# A nanobody against a Poaceae HMA domain-containing protein

The target was an HMA domain-containing protein from Poaceae.

Target sequence: MDYRQFYCMTLRMSIDCNGCYQKIRRALLQMQELESHLIDRKHGRVSVWGAFSPQDVAIKIRKRTNRRVEILELREAAGPGGGDEQGAGGGQMPPN

Starting nanobody, numbered sequentially along the chain: EVQLVESGGGLVQAGGSLRLSCVASGITIEDRFMAWYRQPPGNERDWVATIPDKRGFYADSVKGRFTVSRDNAKNTLYLQMNSLEPEDTATYYCWDFLEDIWGQGTLVTVSS

Modelled complex:
């Protein structure tokens, strides 16, 4: 049984047309390391959740969409097939 | 300010059902990932379910018995818990991934 660390990562991306939205959506759906995603077109944010390397995923999205990507937030999370044993007690969460 | 308030917990016999609610203020739950966690007495907090958009994802121990959903108009996250077992006894928390905010929790006690 593999113990894997899931992340939730939110990226700022410019999503100002339906074609841009579809290109981003298509790129995310092809990334098997992502369990799910959310594209918030109104605020220009893309959130991804899965067991992944955050920098590698950010780079992959940049390359596949040819669009600027800025990491806004990155948080440890739990997901299928693994436990987040450090999400509350032992995690390295920021203060506040 | 951002606030999450859980409710709906209580004492229930094994095999029973409960629906938990998490009312959010200061954020709009539609725009973000939301999750349920639980902390059994004397144990660490465990993941229960996550709802990234409309589809729920579940820990193996609750899959098929629990359903996470949201009502965007009421800004409320739900957890429908069916076929409850004594091992489901815990304080249940909702969590907002983006703000890293937890509620105060609601206690669920399942008696055999």
């Amino acid at each position: 049984m593999d113990y894997r660390q899931f992340y939730c990562m939110t990226l700022r991306m410019s999503i100002d047309c339906n074609g841009c939205y579809q290109k981003i959506r298509r790129a995310l759906l092809q990334m098997q390391e992502l369990e799910s995603h959310l594209i918030d077109r109104k605020h220009g944010r893309v959130s991804v959740w899965g067991a992944f390397s955050p920098q590698d995923v950010a780079i992959k999205i940049r390359k596949r969409t040819n669009r600027r990507v800025e990491i806004l937030e990155l948080r440890e999370a739990a997901g299928p097939g693994g436990g987040d044993e450090q999400g509350a007690g032992g995690g390295q969460m920021p203060p506040n | 300010e951002v606030q999450l308030v859980e409710s709906g917990g209580g004492l229930v016999q094994a095999g029973g059902s409960l629906r938990l609610s998490c009312v959010a203020s200061g954020i709009t739950i539609e725009d973000r990932f939301m999750a349920w966690y639980r902390q059994p007495p004397g144990n660490e907090r465990d993941w229960v379910a996550t709802i990234p958009d409309k589809r729920g994802f579940y820990a193996d121990s609750v899959k098929g018995r629990f359903t996470v959903s949201r009502d965007n108009a009421k800004n409320t996250l739900y957890l429908q818990m069916n076929s409850l077992e004594p091992e489901d006894t815990a304080t249940y928390y909702c969590w907002d991934f983006l703000e890293d905010i937890w509620g105060q929790g609601t206690l669920v006690t399942v008696s055999s």

All structures and effects on binding described here were computer predictions, and none was measured.

## CDR3 and target R75

The first variant, F97M + D100M in the binder's CDR3, was predicted to be severely damaging. F97 had packed against target C8 and A77, with a backbone hydrogen bond to target R75, while D100 had formed a salt bridge with that arginine. The double methionine variant could not be placed reliably on the target. Neither swap could be blamed individually, and the starting design remained the current lead.

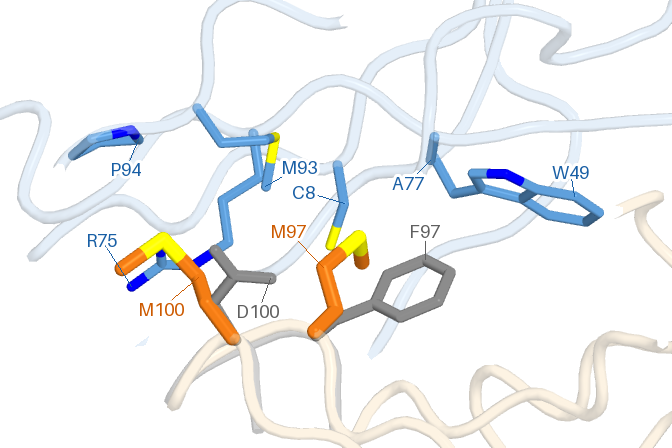
F97M + D100M overlaid on the earlier pose near target C8, R75 and A77, with old side chains gray, new ones orange and target residues blue. These views use one predicted model apiece and draw its polar contacts as dashes; only those that persist from model to model count as bonds in the text.

E99D + D100N was predicted to be advantageous and became the current lead. Binder position 99 only grazed target R75, before and after. N100 still lay against R75, but its neutral amide could not form the salt bridge. That ion pair was evidently dispensable here, although the gain could not be assigned to either swap alone.

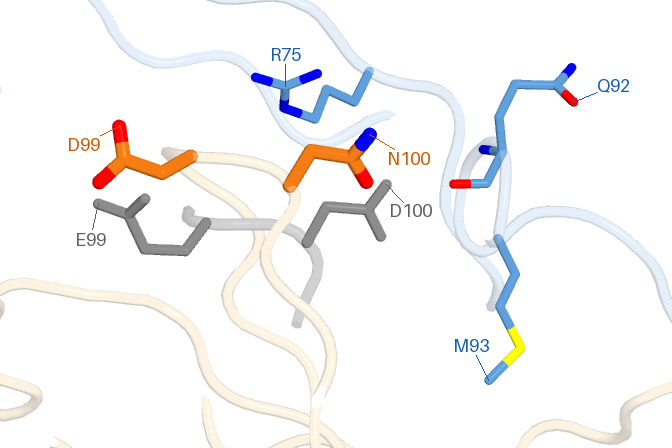
E99D + D100N near target R75, Q92 and M93.

## The CDR loops on the target's strands

In CDR2, D53E was also predicted to be advantageous, and it was carried forward. Glutamate kept the charge, added a methylene and packed against target L38 as aspartate had. The new contact appeared elsewhere, a salt bridge between binder D31 and target R45, so the benefit may have come from a small adjustment of neighboring loops.

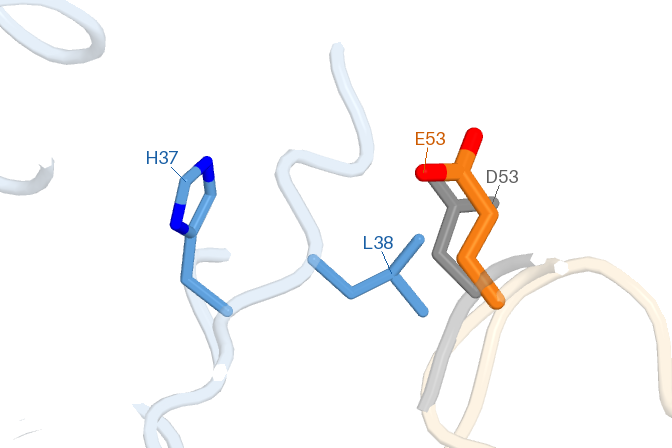
D53E beside target H37 and L38.

The CDR1 swap F33L was predicted to be highly damaging. F33 had covered a broad patch of the target's strands, made up of C8, H37, L38, S47, V48 and W49. With leucine, no dependable binding arrangement emerged. Leucine is hydrophobic too, but it may have been too short to span this surface.

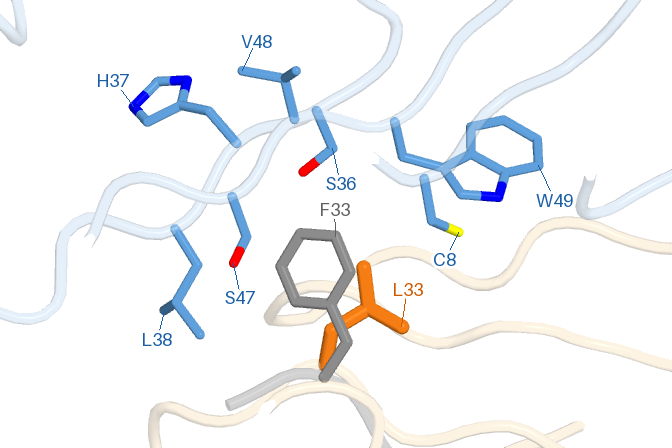
F33L with target C8, H37, L38, S47, V48 and W49.

F97P, in CDR3, was likewise predicted to be severely damaging. In the current lead, F97 touched target C8 and hydrogen bonded to target R75 through its backbone. The proline variant had no well-defined pose. Proline restricts the backbone and lacks an amide hydrogen, so it may have distorted the stretch of loop that met R75.

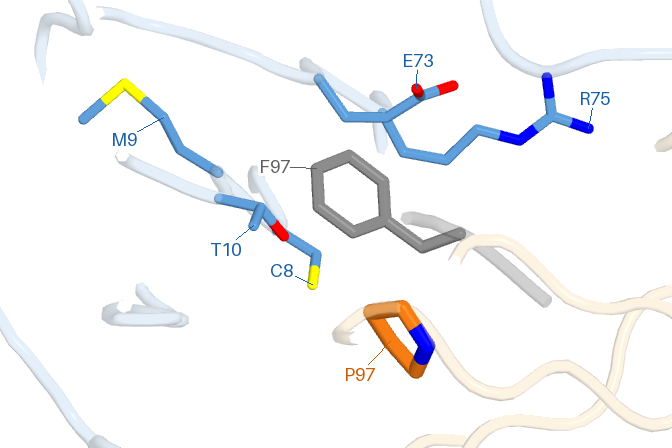
F97P near target C8, T10 and R75.

For F33P, the predicted effect was very damaging. The phenylalanine's broad contact, from target C8 across to W49, gave way to an uncertain placement of the whole binder. Proline's small ring probably covered too little of the patch, and it may also have strained CDR1.

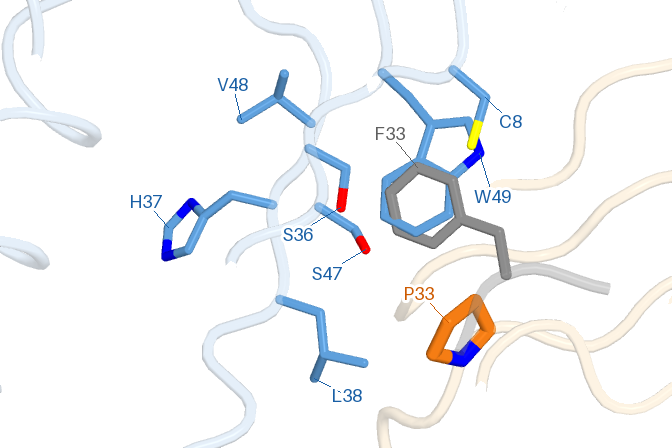
F33P facing target C8, H37, L38 and W49.

At the same position, F33M was predicted to be advantageous, giving a new current lead. Methionine retained the packing on target H37, L38, S47, V48 and W49, though it lost C8, and the salt bridge from binder D31 to target R45 disappeared. Fewer contacts therefore did not mean a poorer prediction. Together with the leucine and proline results, this suggested a need for hydrophobic reach, which a flexible methionine could supply without an aromatic ring.

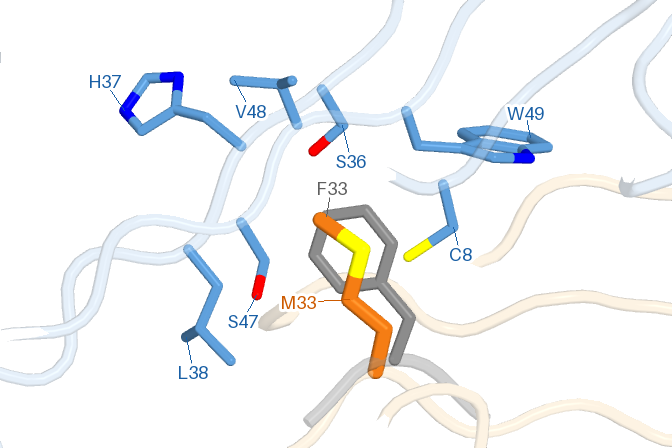
F33M among target C8, H37, L38, S47, V48 and W49.

## CDR2 around target S36, L38 and W49

P52L was predicted to be severely damaging. Binder P52 had rested against target S36 and W49, whereas the leucine variant found no convincing pose. A larger side chain may have crowded this spot, or the loop may have depended on proline to hold its shape.

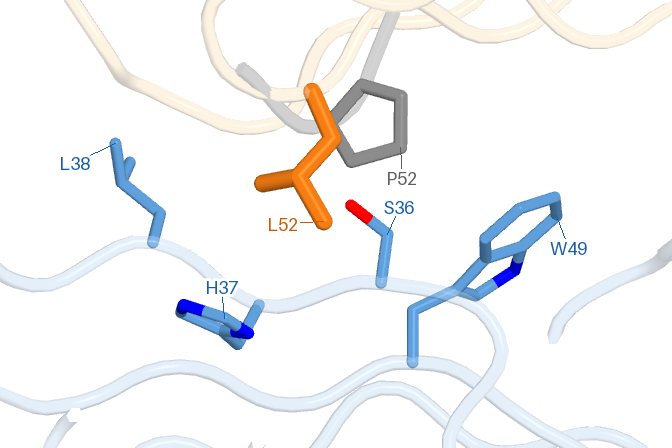
P52L overlaid on the earlier pose beside target S36 and W49.

The neighboring swap E53H was predicted to be strongly damaging as well. E53 had packed on target L38, and with histidine the complex could no longer be modelled with confidence. Both acidic residues had been accommodated here, hinting that charge or a slimmer shape mattered, but the L38 contact alone did not explain the result.

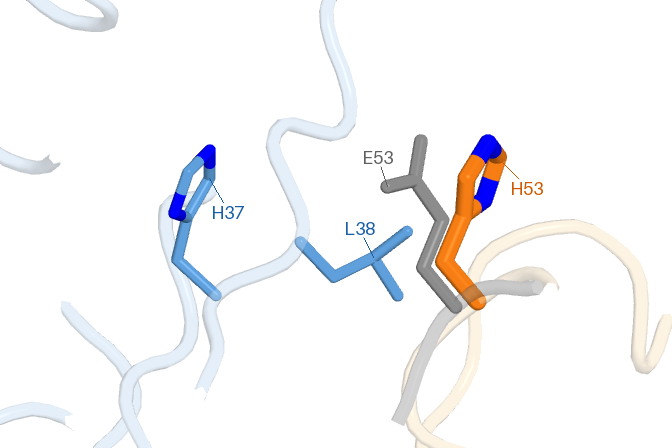
E53H overlaid on the earlier pose near target H37 and L38.

Removing a side chain through F57G was predicted to be very damaging. Binder F57 had lain against target W49 and P80, whose rings make good partners for an aromatic residue. The glycine variant lacked a reliable pose, plausibly because it gave up that packing and loosened the backbone.

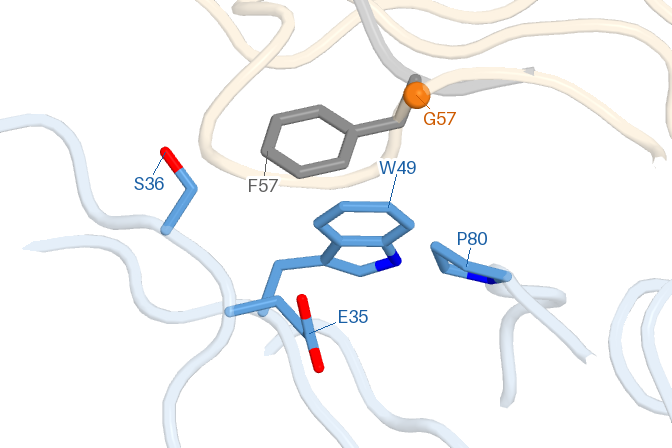
F57G overlaid on the earlier pose with target S36, W49 and P80.

## CDR3 and CDR2 on either side of the site

D99E restored the original residue and was predicted to be severely damaging. Binder D99 had made only glancing contact with target R75, yet the glutamate variant could not be positioned with any certainty. So slight a contact did not explain the loss. E99 had been compatible with the starting design, so its effect seemed to depend on the surrounding sequence.

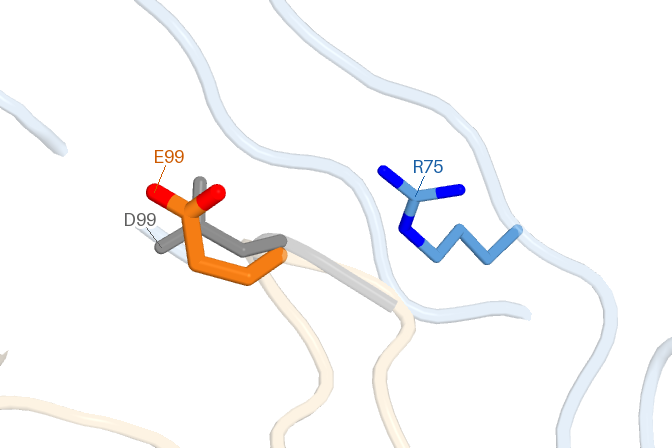
D99E overlaid on the earlier pose near target R75.

The pair P52S + D99E was predicted to be highly damaging. The binder shifted, and S52 packed on and hydrogen bonded to target E35 in place of proline's contacts with S36 and W49. E99 had no consistent partner. New backbone hydrogen bonds linked binder D31 to target S36, and binder E53 to target E35 and S36, while D31 moved away from target D40. Extra hydrogen bonds in a displaced pose thus did not amount to an improvement. Since D99E had already fared badly alone, the serine's own effect remained unclear.

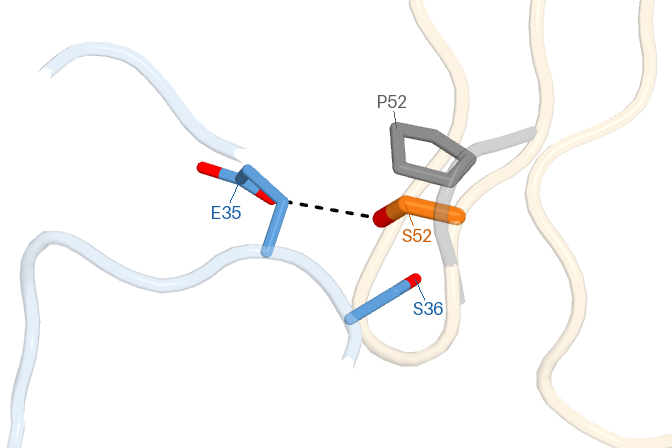
P52S near target E35 and S36, with the old binder overlaid on the new pose.

With L98Q, the prediction was again severely damaging. Binder L98 had packed against target T10, R45 and E73, and its backbone had hydrogen bonded to target R75. Glutamine left the pose unresolved. Polar residues also have nonpolar carbon atoms in their side chains, and leucine probably fitted against these better than an amide could.

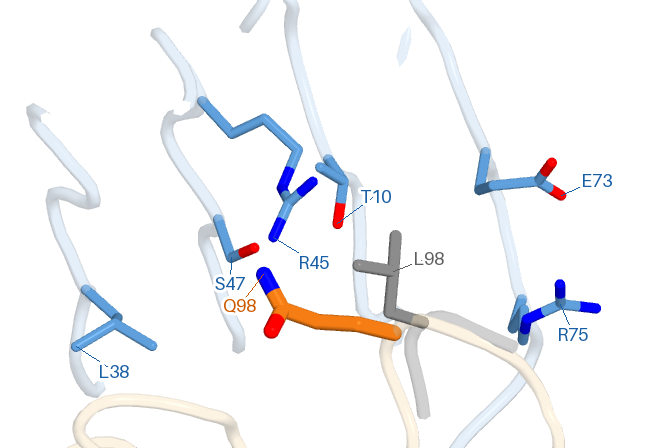
L98Q overlaid on the earlier pose among target T10, R45, E73 and R75.

Enlarging the CDR2 aromatic through F57W was predicted to be strongly damaging. Tryptophan kept the contact with target W49 but exchanged P80 for target F6 and E35. The binder moved, and its M33 now reached target C8. The larger ring apparently could not fit the previous arrangement. With glycine also disfavored, phenylalanine seemed close to the size this site accepted.

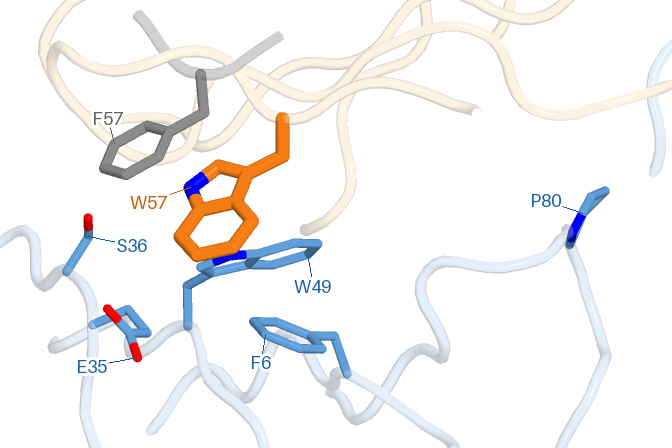
F57W with target F6, E35, W49 and P80.

## CDR3 and CDR2 against target C8, R75 and W49

On its own, F97M was predicted to be highly advantageous, and it became the current lead. Methionine preserved the packing on target C8 and the backbone hydrogen bond to target R75, while losing A77. Elsewhere, binder M33 traded target L38 for C8, and binder D31 regained its salt bridge with target R45. A flexible side chain may have let both loops settle more closely around C8. This cast suspicion on D100M in the first variant, although the rest of the sequence had changed too.

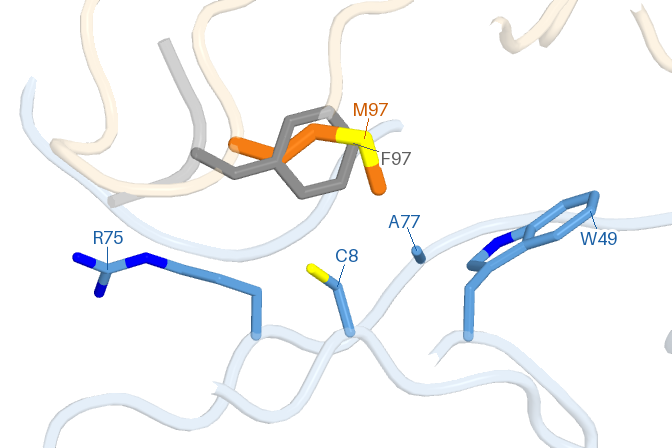
F97M beside target C8, W49, R75 and A77.

The reversion N100D was predicted to be severely damaging. N100 had packed on target R75, and although aspartate might have restored the original salt bridge, no trustworthy pose resulted. The contacts did not explain this. One possibility was that a negative charge next to binder D99 unsettled the loop in this background.

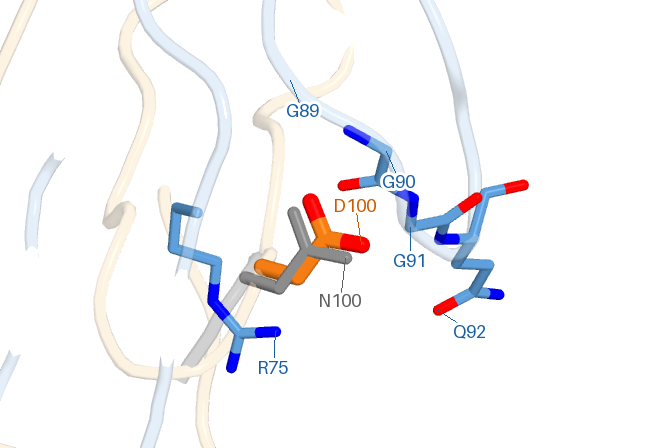
N100D overlaid on the earlier pose near target R75 and Q92.

P52V, in CDR2, was predicted to be very damaging. Valine is close to proline in size, yet the packing on target S36 and W49 gave way to an ill-defined complex. As leucine had also been disfavored, proline's ring shape or backbone constraint probably mattered more than hydrophobicity alone.

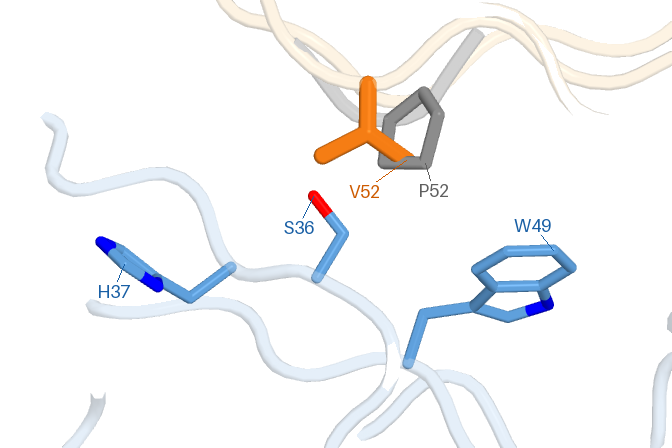
P52V overlaid on the earlier pose beside target S36, H37 and W49.

Introducing a positive charge with N100R was predicted to be strongly damaging. Where asparagine had rested against target R75, the arginine variant gave no reliable placement. Bulk and repulsion between the arginines were plausible causes. With aspartate also disfavored in this lead, a small neutral residue appeared to suit the position best.

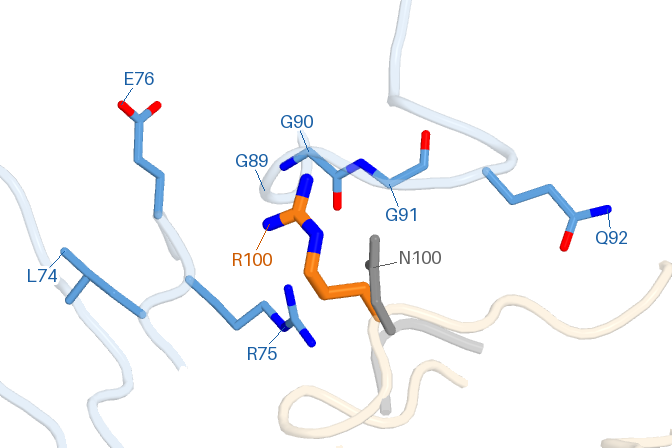
N100R overlaid on the earlier pose near target R75, E76 and Q92.

For D99L, the predicted outcome was severely damaging. D99 had only brushed target R75, but with leucine the binder's position became uncertain. Direct contacts again offered little explanation. Both larger replacements had fared poorly, suggesting that the short aspartate helped to shape CDR3.

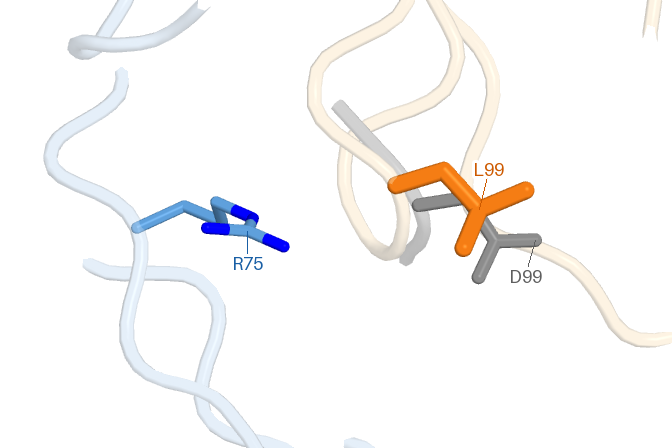
D99L overlaid on the earlier pose near target R75.

## The interface as a whole

The best design carried F33M + D53E + F97M + E99D + D100N. Together these swaps were predicted to be highly advantageous over the start, and the interface was modelled with confidence.

Final sequence: EVQLVESGGGLVQAGGSLRLSCVASGITIEDRMMAWYRQPPGNERDWVATIPEKRGFYADSVKGRFTVSRDNAKNTLYLQMNSLEPEDTATYYCWDMLDNIWGQGTLVTVSS

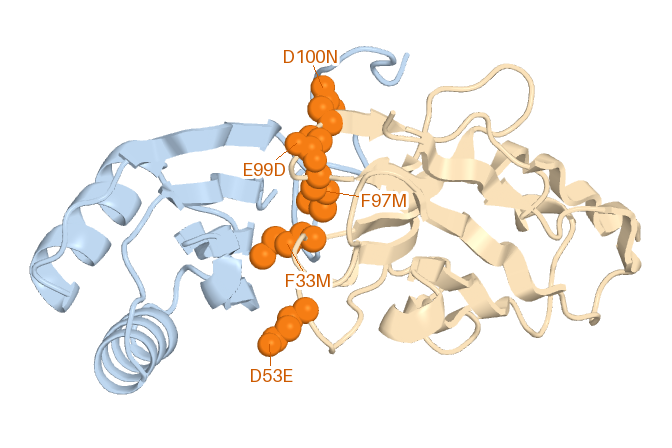
The final complex, with the target pale blue, the binder pale orange and side chains that differ from the start as orange spheres.

The predictions favored hydrophobic side chains of well-matched size on the target's strands. Methionine suited binder position 33, across target C8, H37, S47, V48 and W49, and position 97, against C8. Target W49 was best met by binder P52 and F57, with E53 nearby on target L38. Around target R75, the preferred arrangement was backbone hydrogen bonds from binder 97 and 98, leucine at 98 against target T10 and R45, a short acid at 99 and a neutral amide at 100.

Other contacts were present but never tested by a swap. Binder D31 paired with target R45, framework Y37 and W47 met the target's A78 to P80 loop, and binder W95 packed on target R75 and A77.

The predictions argued against leucine or proline at binder 33, replacing proline at 52, histidine at 53, and glycine or tryptophan at 57. They also disfavored proline at 97, glutamine at 98, larger residues at 99 and, in the later lead, either charge at 100. Overall, they favored preserving the packing and the pose over adding polar contacts.